# Mutating a minibinder against a Rathayibacter DUF3168 protein

The target is a DUF3168 domain-containing protein from unclassified Rathayibacter.

Target sequence: MIDVDALMFQLLDGAIEGLTILDEVDAASADPFALPYGVYSVDGDGQQSNGPAYSLVLDVQIFASTKTEARGFAHRLYDHVHTWEIPGLGVIEDLAAGVDIVTDIRLPSRVAAPLIPDNDLAQYSSSFGLLVSSL

Starting minibinder, 77 residues: SNYKRVRQLSAESEDGRYSIIIDIYVSEEPSPASRRANVEITFNYEGKTYEWWLIVRREKASIVAEKFLEALKKYAQ

Structure prediction before any mutation:
């Protein structure tokens, strides 16, 4: 059994200097204007077998006070997530688990506000497919 | 698209100083692996309208929306 929530938190927490990353429940309890921050959600269909591998989707939303800042964080996050498939870098030994493959589902993209084109809350969205396994 | 709104939460101040709408959309995709929902927030405050959304696990969507509603009400106080 892989604790996918713990794995994602440990791989994301503190990975991007100046960016707090929260899960969906913690983000909902925080001040939504304490910018910048990221919100992640991990979703999967559980174990694909009684084997060690899991197929997951990681969604990340980046919020910042400017488009330039949000884009910068979103690109650093993208680069960080792609390091996980490098041998040794996507592994959390205390969880006996790691990331094997990273695929892009949604490249870092600015979220357009359909009712407000100019506000003090800029958002970028990214999504990744992950293959994770136990060690 | 295959998304439907399954819930809406709202609040507004009696004096019109803020209003909040939170919509939950879920996928109608036939895939049994699709467990994601969108929580979309519209927040009017101090003459500005803010809009953003989160992708969350479907089973968490109502709790997330309820917590955001309370957090925004507190922020606007």
């Amino acid at each position: 059994m892989i604790d996918v929530d713990a794995l994602m938190f440990q791989l994301l927490d503190g990975a991007i200097e100046g960016l707090t990353i929260l899960d969906e429940v913690d983000a909902a309890s925080a001040d939504p204007f304490a910018l910048p921050y990221g919100v992640y959600s991990v979703d999967g269909d559980g174990q694909q077998s009684n084997g060690p591998a899991y197929s997951l989707v990681l969604d990340v939303q980046i919020f910042a006070s400017t488009k330039t800042e949000a884009r910068g964080f979103a690109h650093r996050l993208y680069d960080h997530v792609h390091t996980w498939e490098i041998p040794g870098l996507g592994v959390i030994e205390d969880l006996a688990a790691g990331v094997d493959i990273v695929t892009d589902i949604r490249l870092p993209s600015r979220v357009a506000a359909p009712l407000i084109p100019d506000n003090d809350l800029a958002q970028y969205s990214s999504s990744f497919g992950l293959l994770v396994s136990s060690l | 698209s295959n998304y439907k709104r399954v819930r809406q939460l709202s609040a507004e101040s009696e004096d019109g100083r803020y209003s909040i709408i939170i919509d939950i959309y879920v996928s109608e995709e036939p895939s049994p692996a699709s467990r994601r929902a969108n929580v979309e927030i519209t927040f009017n405050y101090e003459g500005k309208t803010y809009e953003w959304w989160l992708i969350v696990r479907r089973e968490k969507a109502s709790i997330v929306a309820e917590k955001f509603l309370e957090a925004l009400k507190k922020y606007a106080q």

All structures and outcomes here are computed predictions, and none has been tested at the bench.

## 1. V56L

The binder is altered by V56L, and its predicted grip on the target loosens drastically. Binder V56, on strand 4, rests against target E24, whereas the leucine candidate has no reliable bound arrangement. Leucine is only one carbon larger, but it branches differently and favors strands less, so either crowding or a less settled strand could be responsible. The starting design remains the current lead.

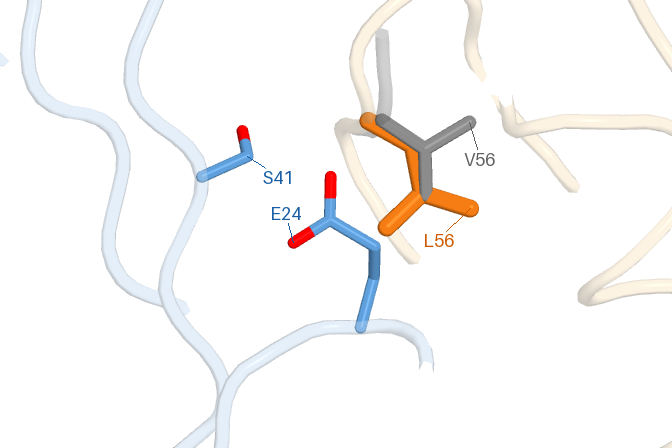
V56L beside target E24 and S41, with the old side chain gray, the new one orange and target residues blue. Dashes in these pictures mark polar contacts in a single prediction; only those that persist from model to model count as bonds in the text.

## 2. K67Y

K67Y is predicted to be unfavorable for binding. Binder K67 sits on helix 1 against target V25 and A28, and tyrosine touches the same residues, so the contacts do not explain the loss. A rigid ring may suit this spot less than a flexible, charged chain. The mutation is dropped.

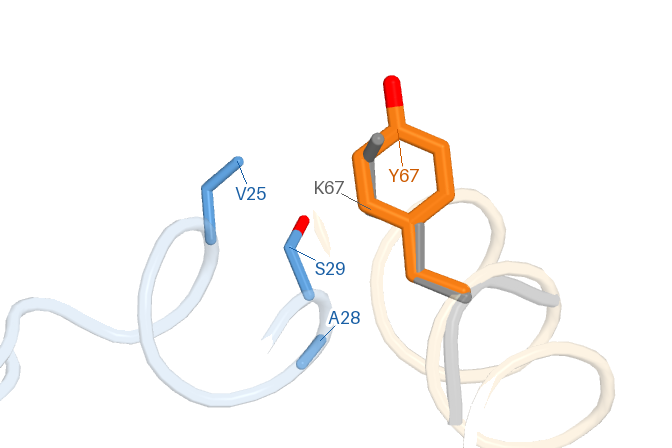
K67Y with target V25, A28 and S29.

## 3. L72Q

The L72Q mutant should bind far less avidly than the current lead, according to the prediction. Binder L72, on helix 1, lies against the nonpolar ring of target P32. With glutamine there, the binder cannot be placed with confidence. A polar amide is probably a poor substitute in this hydrophobic contact, and it might also disturb the binder's own packing. Leucine stays.

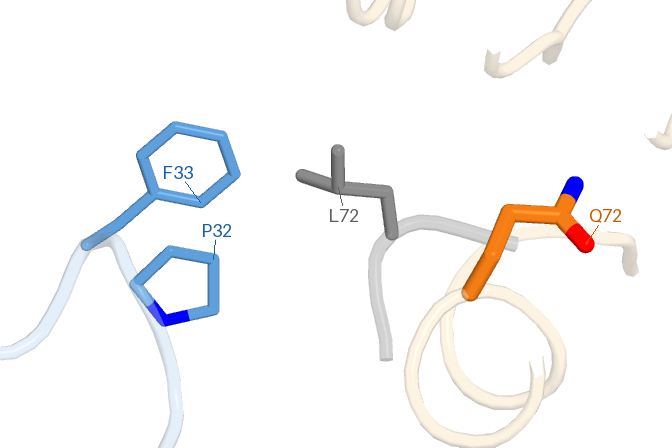
L72Q near target P32 and F33.

## 4. W52H

For the W52H variant, computed affinity falls steeply relative to the current lead. Binder W52 extends from strand 4 into a hydrophobic cluster of target F33, F63 and L121. The histidine candidate yields no dependable complex and is discarded. Its ring is smaller and more polar than an indole, and likely cannot cover that greasy surface.

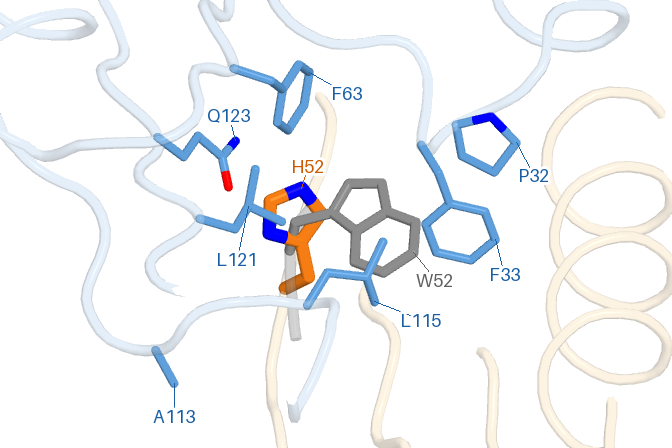
W52H among target residues including F33, F63 and L121.

## 5. K60G

The K60G variant shows greatly reduced binding in the prediction. Binder K60, on helix 1, leans on target E24, which glycine hardly reaches. The binder also shifts on the target. Binder W52 gains a hydrogen bond to the backbone of target L121 and contact with target Q123, and binder R57 settles against target E24. However, the salt bridges from binder R35 to target D43 and binder K48 to target D120 vanish, as does binder F43's contact with target F33.

Removing a positive side chain beside an acid, and putting glycine in a helix, could both contribute. Lysine is retained.

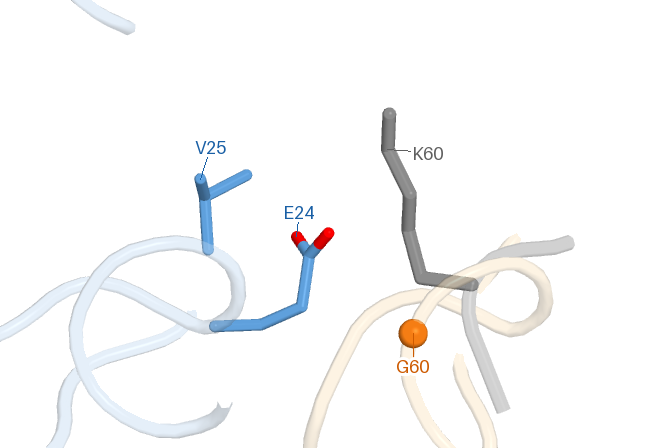
K60G next to target E24 and V25.

## 6. S31G

The S31G form of the binder is predicted to grip the target more tightly. Binder position 31 lies in a loop, and neither serine nor glycine touches the target consistently, so contacts offer no explanation. Glycine allows backbone angles that other residues find costly, which may relax the loop. This candidate becomes the current lead.

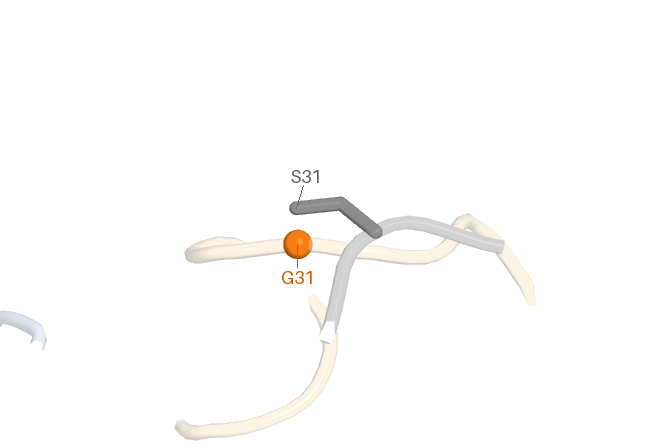
S31G, with no target residue near enough to be drawn.

## 7. S19T

The binder is altered by S19T, and its modelled grip stays about as it was. Binder position 19, on strand 2, makes no lasting target contact with either small hydroxyl side chain. Elsewhere, binder V64 loses touch with target A28 at no evident cost. The mutation is not carried forward.

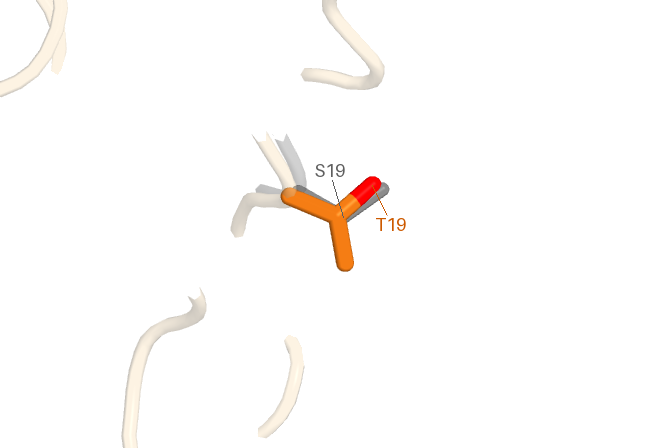
S19T, with no target residue within drawing range.

## 8. V64W

V64W is computed to be strongly unfavorable for binding. Binder V64, on helix 1, fits against target E24, V25 and A28. Tryptophan leaves the binder without a convincing docked position, most likely because the indole is too bulky for a place where the two proteins approach closely. The current lead keeps its valine.

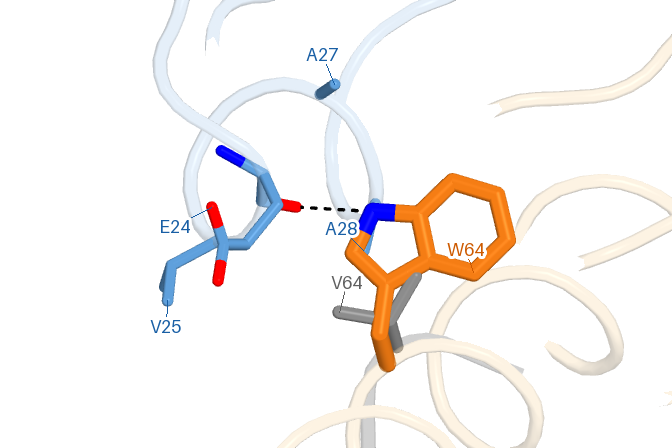
V64W facing target E24, V25, A27 and A28.

## 9. A71L

The A71L mutant is expected to bind more avidly than the current lead. Binder A71, on helix 1, only grazes target A28 and A30, while leucine makes proper contact with both. Binder W52 also picks up target P32, and binder F68 picks up target A27. In exchange, binder R35 loses a hydrogen bond to the backbone of target G44, and binder V64 loses target A28.

The longer side chain appears to fill space that alanine leaves empty. A71L joins S31G in the current lead.

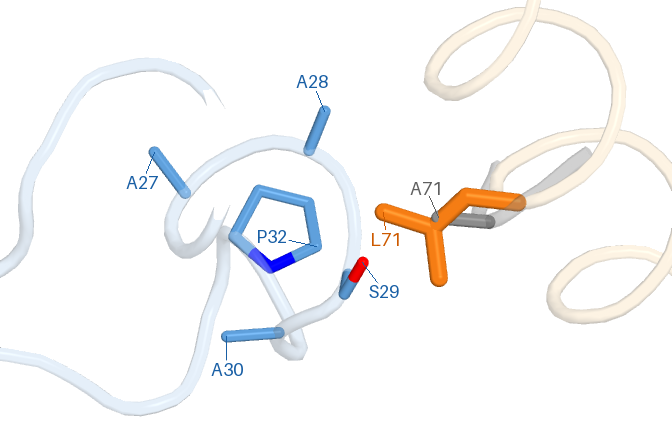
A71L alongside target A27, A28, S29, A30 and P32.

## 10. I55R

For the I55R variant, predicted affinity stays roughly level with the current lead. Binder I55, on strand 4, touches target D59. Arginine keeps that contact and adds a salt bridge to the same acid, while binder F68 and Y75 lose target A27 and D31, respectively. The charge pair may only repay those losses and the cost of ordering and desolvating arginine. Isoleucine stays.

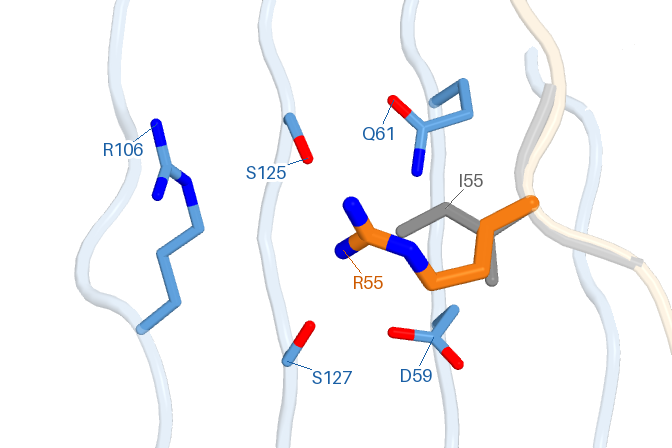
I55R with target D59, Q61, R106, S125 and S127.

## 11. R57F

The R57F variant shows sharply reduced predicted binding. Binder R57, on strand 4, forms salt bridges with target D5 and E24, makes backbone hydrogen bonds to target E24 and S41, and touches target V42. No trustworthy complex emerges with phenylalanine, and it is rejected. Backbone bonding is still possible in principle, so the likelier problem is an uncharged ring where the target's acids need a positive partner.

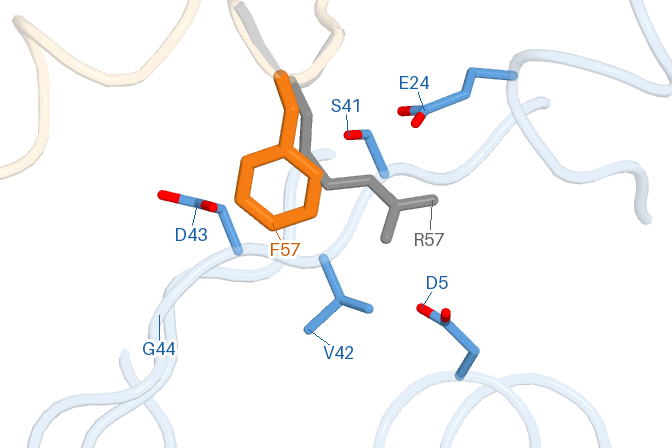
R57F laid onto the earlier design's pose, with target residues including D5, E24, S41 and V42.

## 12. E51I

The E51I form of the binder grips about as tightly in the prediction. In the current lead, binder E51 on strand 4 lies against target I116, and isoleucine does likewise. Binder Y75 loses its contact with target D31. A hydrophobic neighbor apparently does not guarantee a reward for a hydrophobic side chain, and the mutation is left out.

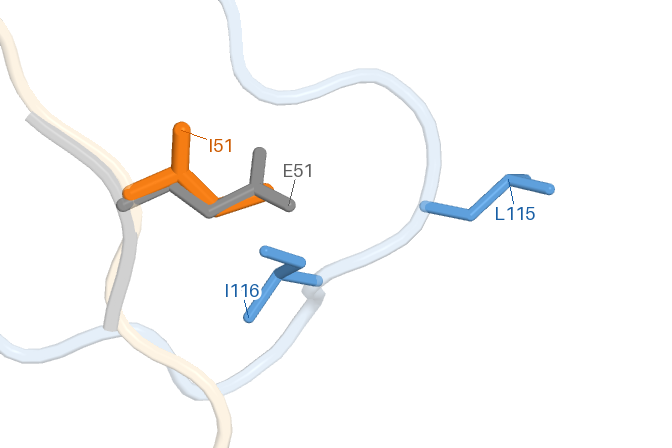
E51I beside target L115 and I116.

## 13. R36I

The binder is altered by R36I, and its computed grip becomes far looser. Binder R36, on strand 3, lies along target D43 and forms a salt bridge with target D59. The isoleucine candidate has no well-defined binding mode, plausibly because it lacks both the reach and the charge for this acidic patch. Arginine is kept.

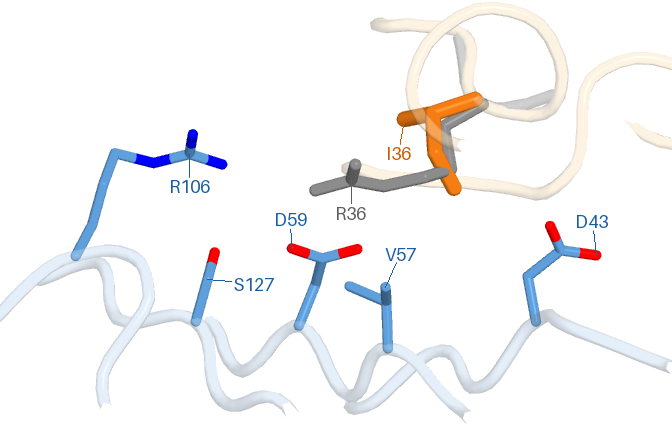
R36I overlaid on the earlier design's pose, with target residues including D43, V57 and D59.

## 14. W53L

W53L is predicted to be favorable for binding. Binder W53, on strand 4, touches target Q61, V111 and S125 and makes a backbone hydrogen bond to target Q123. Leucine keeps only the V111 contact and the backbone bond. Elsewhere, binder R35 gains contact with target G44, and binder R36 gains hydrogen bonds to the backbone of target D43 and V57. Binder L54 and R57 lose target Q61 and V42, respectively, and binder K67 loses a hydrogen bond to target S29.

Shedding bulk may let the binder seat better around its R36. W53L is added to the current lead.

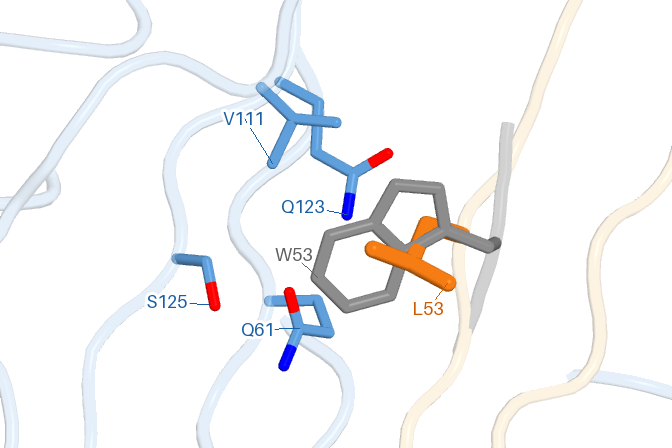
W53L with target Q61, V111, Q123 and S125.

## 15. W52L

The W52L mutant is expected to bind much less avidly than the current lead. Binder W52 now contacts target P32, F33, F63 and L121 and hydrogen bonds to target Y37. Leucine gives no credible bound structure and is not adopted. Hydrophobicity alone seems insufficient here, and a swap that helps one position along the strand does not transfer to this one.

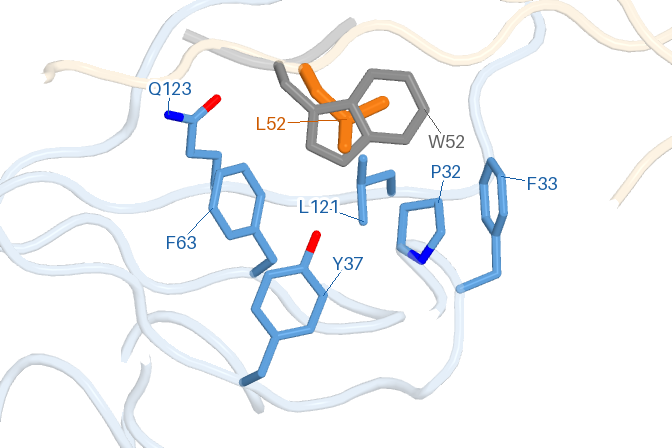
W52L among target residues including P32, F33, Y37, F63 and L121.

## 16. I55Q

For the I55Q variant, modelled affinity falls relative to the current lead. Binder I55 now rests on target D59 and Q61. Glutamine still touches D59 and hydrogen bonds to target Q61, R106 and S125, while binder R57 regains target V42. However, binder R35 loses target G44, binder L71 loses target A28, and the salt bridge from binder K48 to target D120 breaks.

The new hydrogen bonds may merely replace bonds to water, without the charge pairing that arginine offers at this position. Isoleucine is retained.

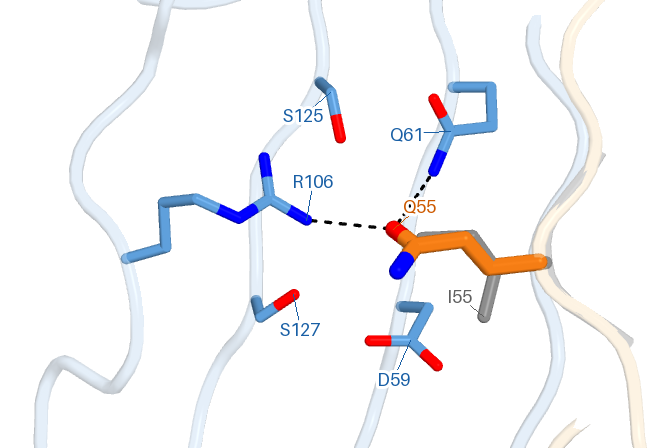
I55Q near target D59, Q61, R106, S125 and S127.

## 17. L71N

The L71N variant shows essentially unchanged predicted binding. Binder L71 sits against target A28, A30 and P32. Asparagine instead hydrogen bonds to the backbone of target A28 and A30 and touches A28 and S29. Binder L72 gains target P32, while binder R35 loses target G44 and binder R36 loses its bonds to the backbone of target D43 and V57.

Bonding to accessible backbone seems able to stand in for nonpolar packing here. With no clear gain, the current lead keeps leucine.

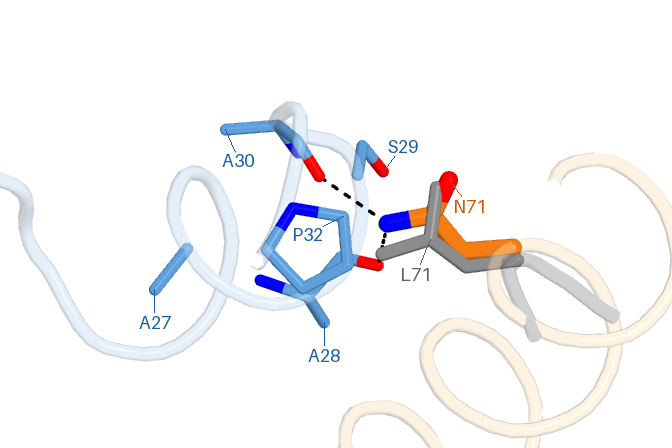
L71N alongside target A27, A28, S29, A30 and P32.

## 18. K67R

The K67R form of the binder is computed to grip about as tightly as the current lead. Either side chain rests on target A28, and no other contacts change. Taken with the tyrosine result, this suggests that a long, flexible, positive residue suits binder position 67. Lysine stays.

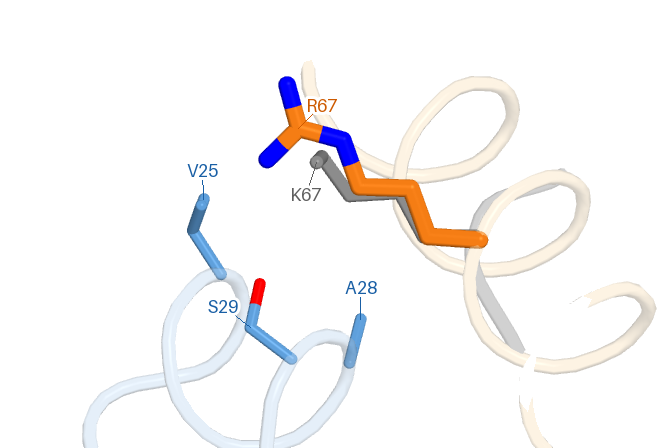
K67R with target V25, A28 and S29.

## 19. W52F

The binder is altered by W52F, and its predicted grip loosens. Phenylalanine preserves the contacts with target P32, F33, F63 and L121 but cannot hydrogen bond to target Y37. New contacts with target N119, a backbone hydrogen bond from binder T49 and packing from binder Y50, do not make up the difference.

The loss is milder than with histidine or leucine, suggesting that a large hydrophobic ring does much of the job and that the indole's extra area and NH do the rest. Tryptophan is kept.

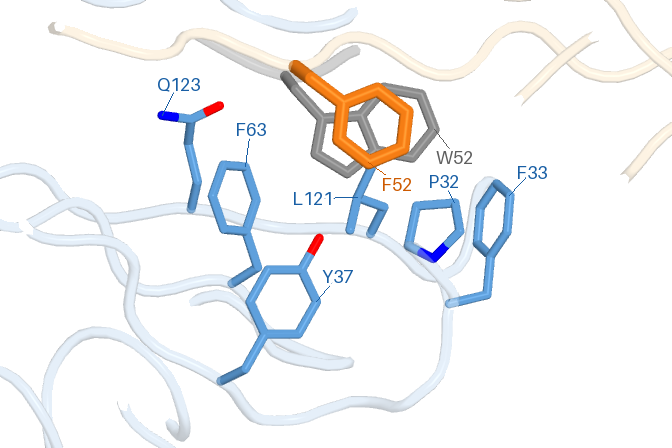
W52F among target residues including P32, F33, Y37, F63 and L121.

## The final design and what the target wants

The best design overall is S31G/W53L/A71L, which is predicted to bind far better than the start, with a confidently modelled interface.

Final sequence: SNYKRVRQLSAESEDGRYSIIIDIYVSEEPGPASRRANVEITFNYEGKTYEWLLIVRREKASIVAEKFLELLKKYAQ

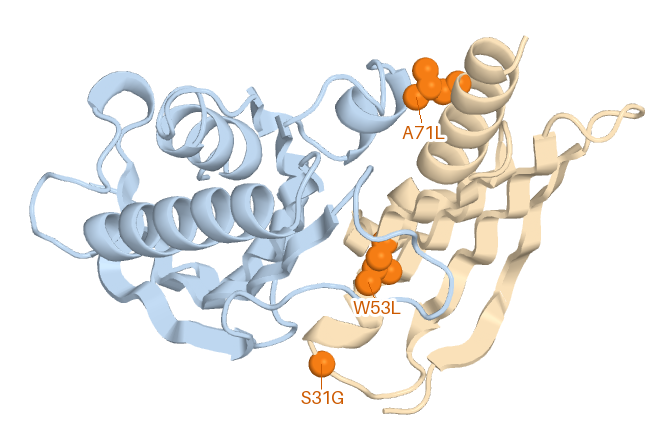
The final complex, with the target pale blue, the binder pale orange and the side chains changed by S31G/W53L/A71L as orange spheres.

The predictions favor an interface built on binder strand 4, with an aromatic anchor and positive charges for the target's acids. The anchor is binder W52, set among target P32, F33, F63 and L121 and bonded to target Y37. Binder R36 pairs with target D59, and binder R57 with target D5 and E24. Nearby on the binder, leucine is preferred to tryptophan at 53, valine to leucine at 56, and isoleucine or arginine to glutamine at 55.

Along binder helix 1, they favor lysine at 60, compact valine at 64, lysine or arginine at 67, and leucine at 72. Position 71 does best with enough reach to meet target A28 and A30, whether from leucine or asparagine. Glycine helps at binder loop position 31, probably indirectly, while binder positions 19 and 51 tolerate the swaps tried.

For the binder, the predictions argue against shrinking W52, trading R36 or R57 for hydrophobic residues, enlarging V56 or V64, and placing glycine at 60, tyrosine at 67 or glutamine at 72. An added hydrogen bond or salt bridge does not by itself improve predicted binding.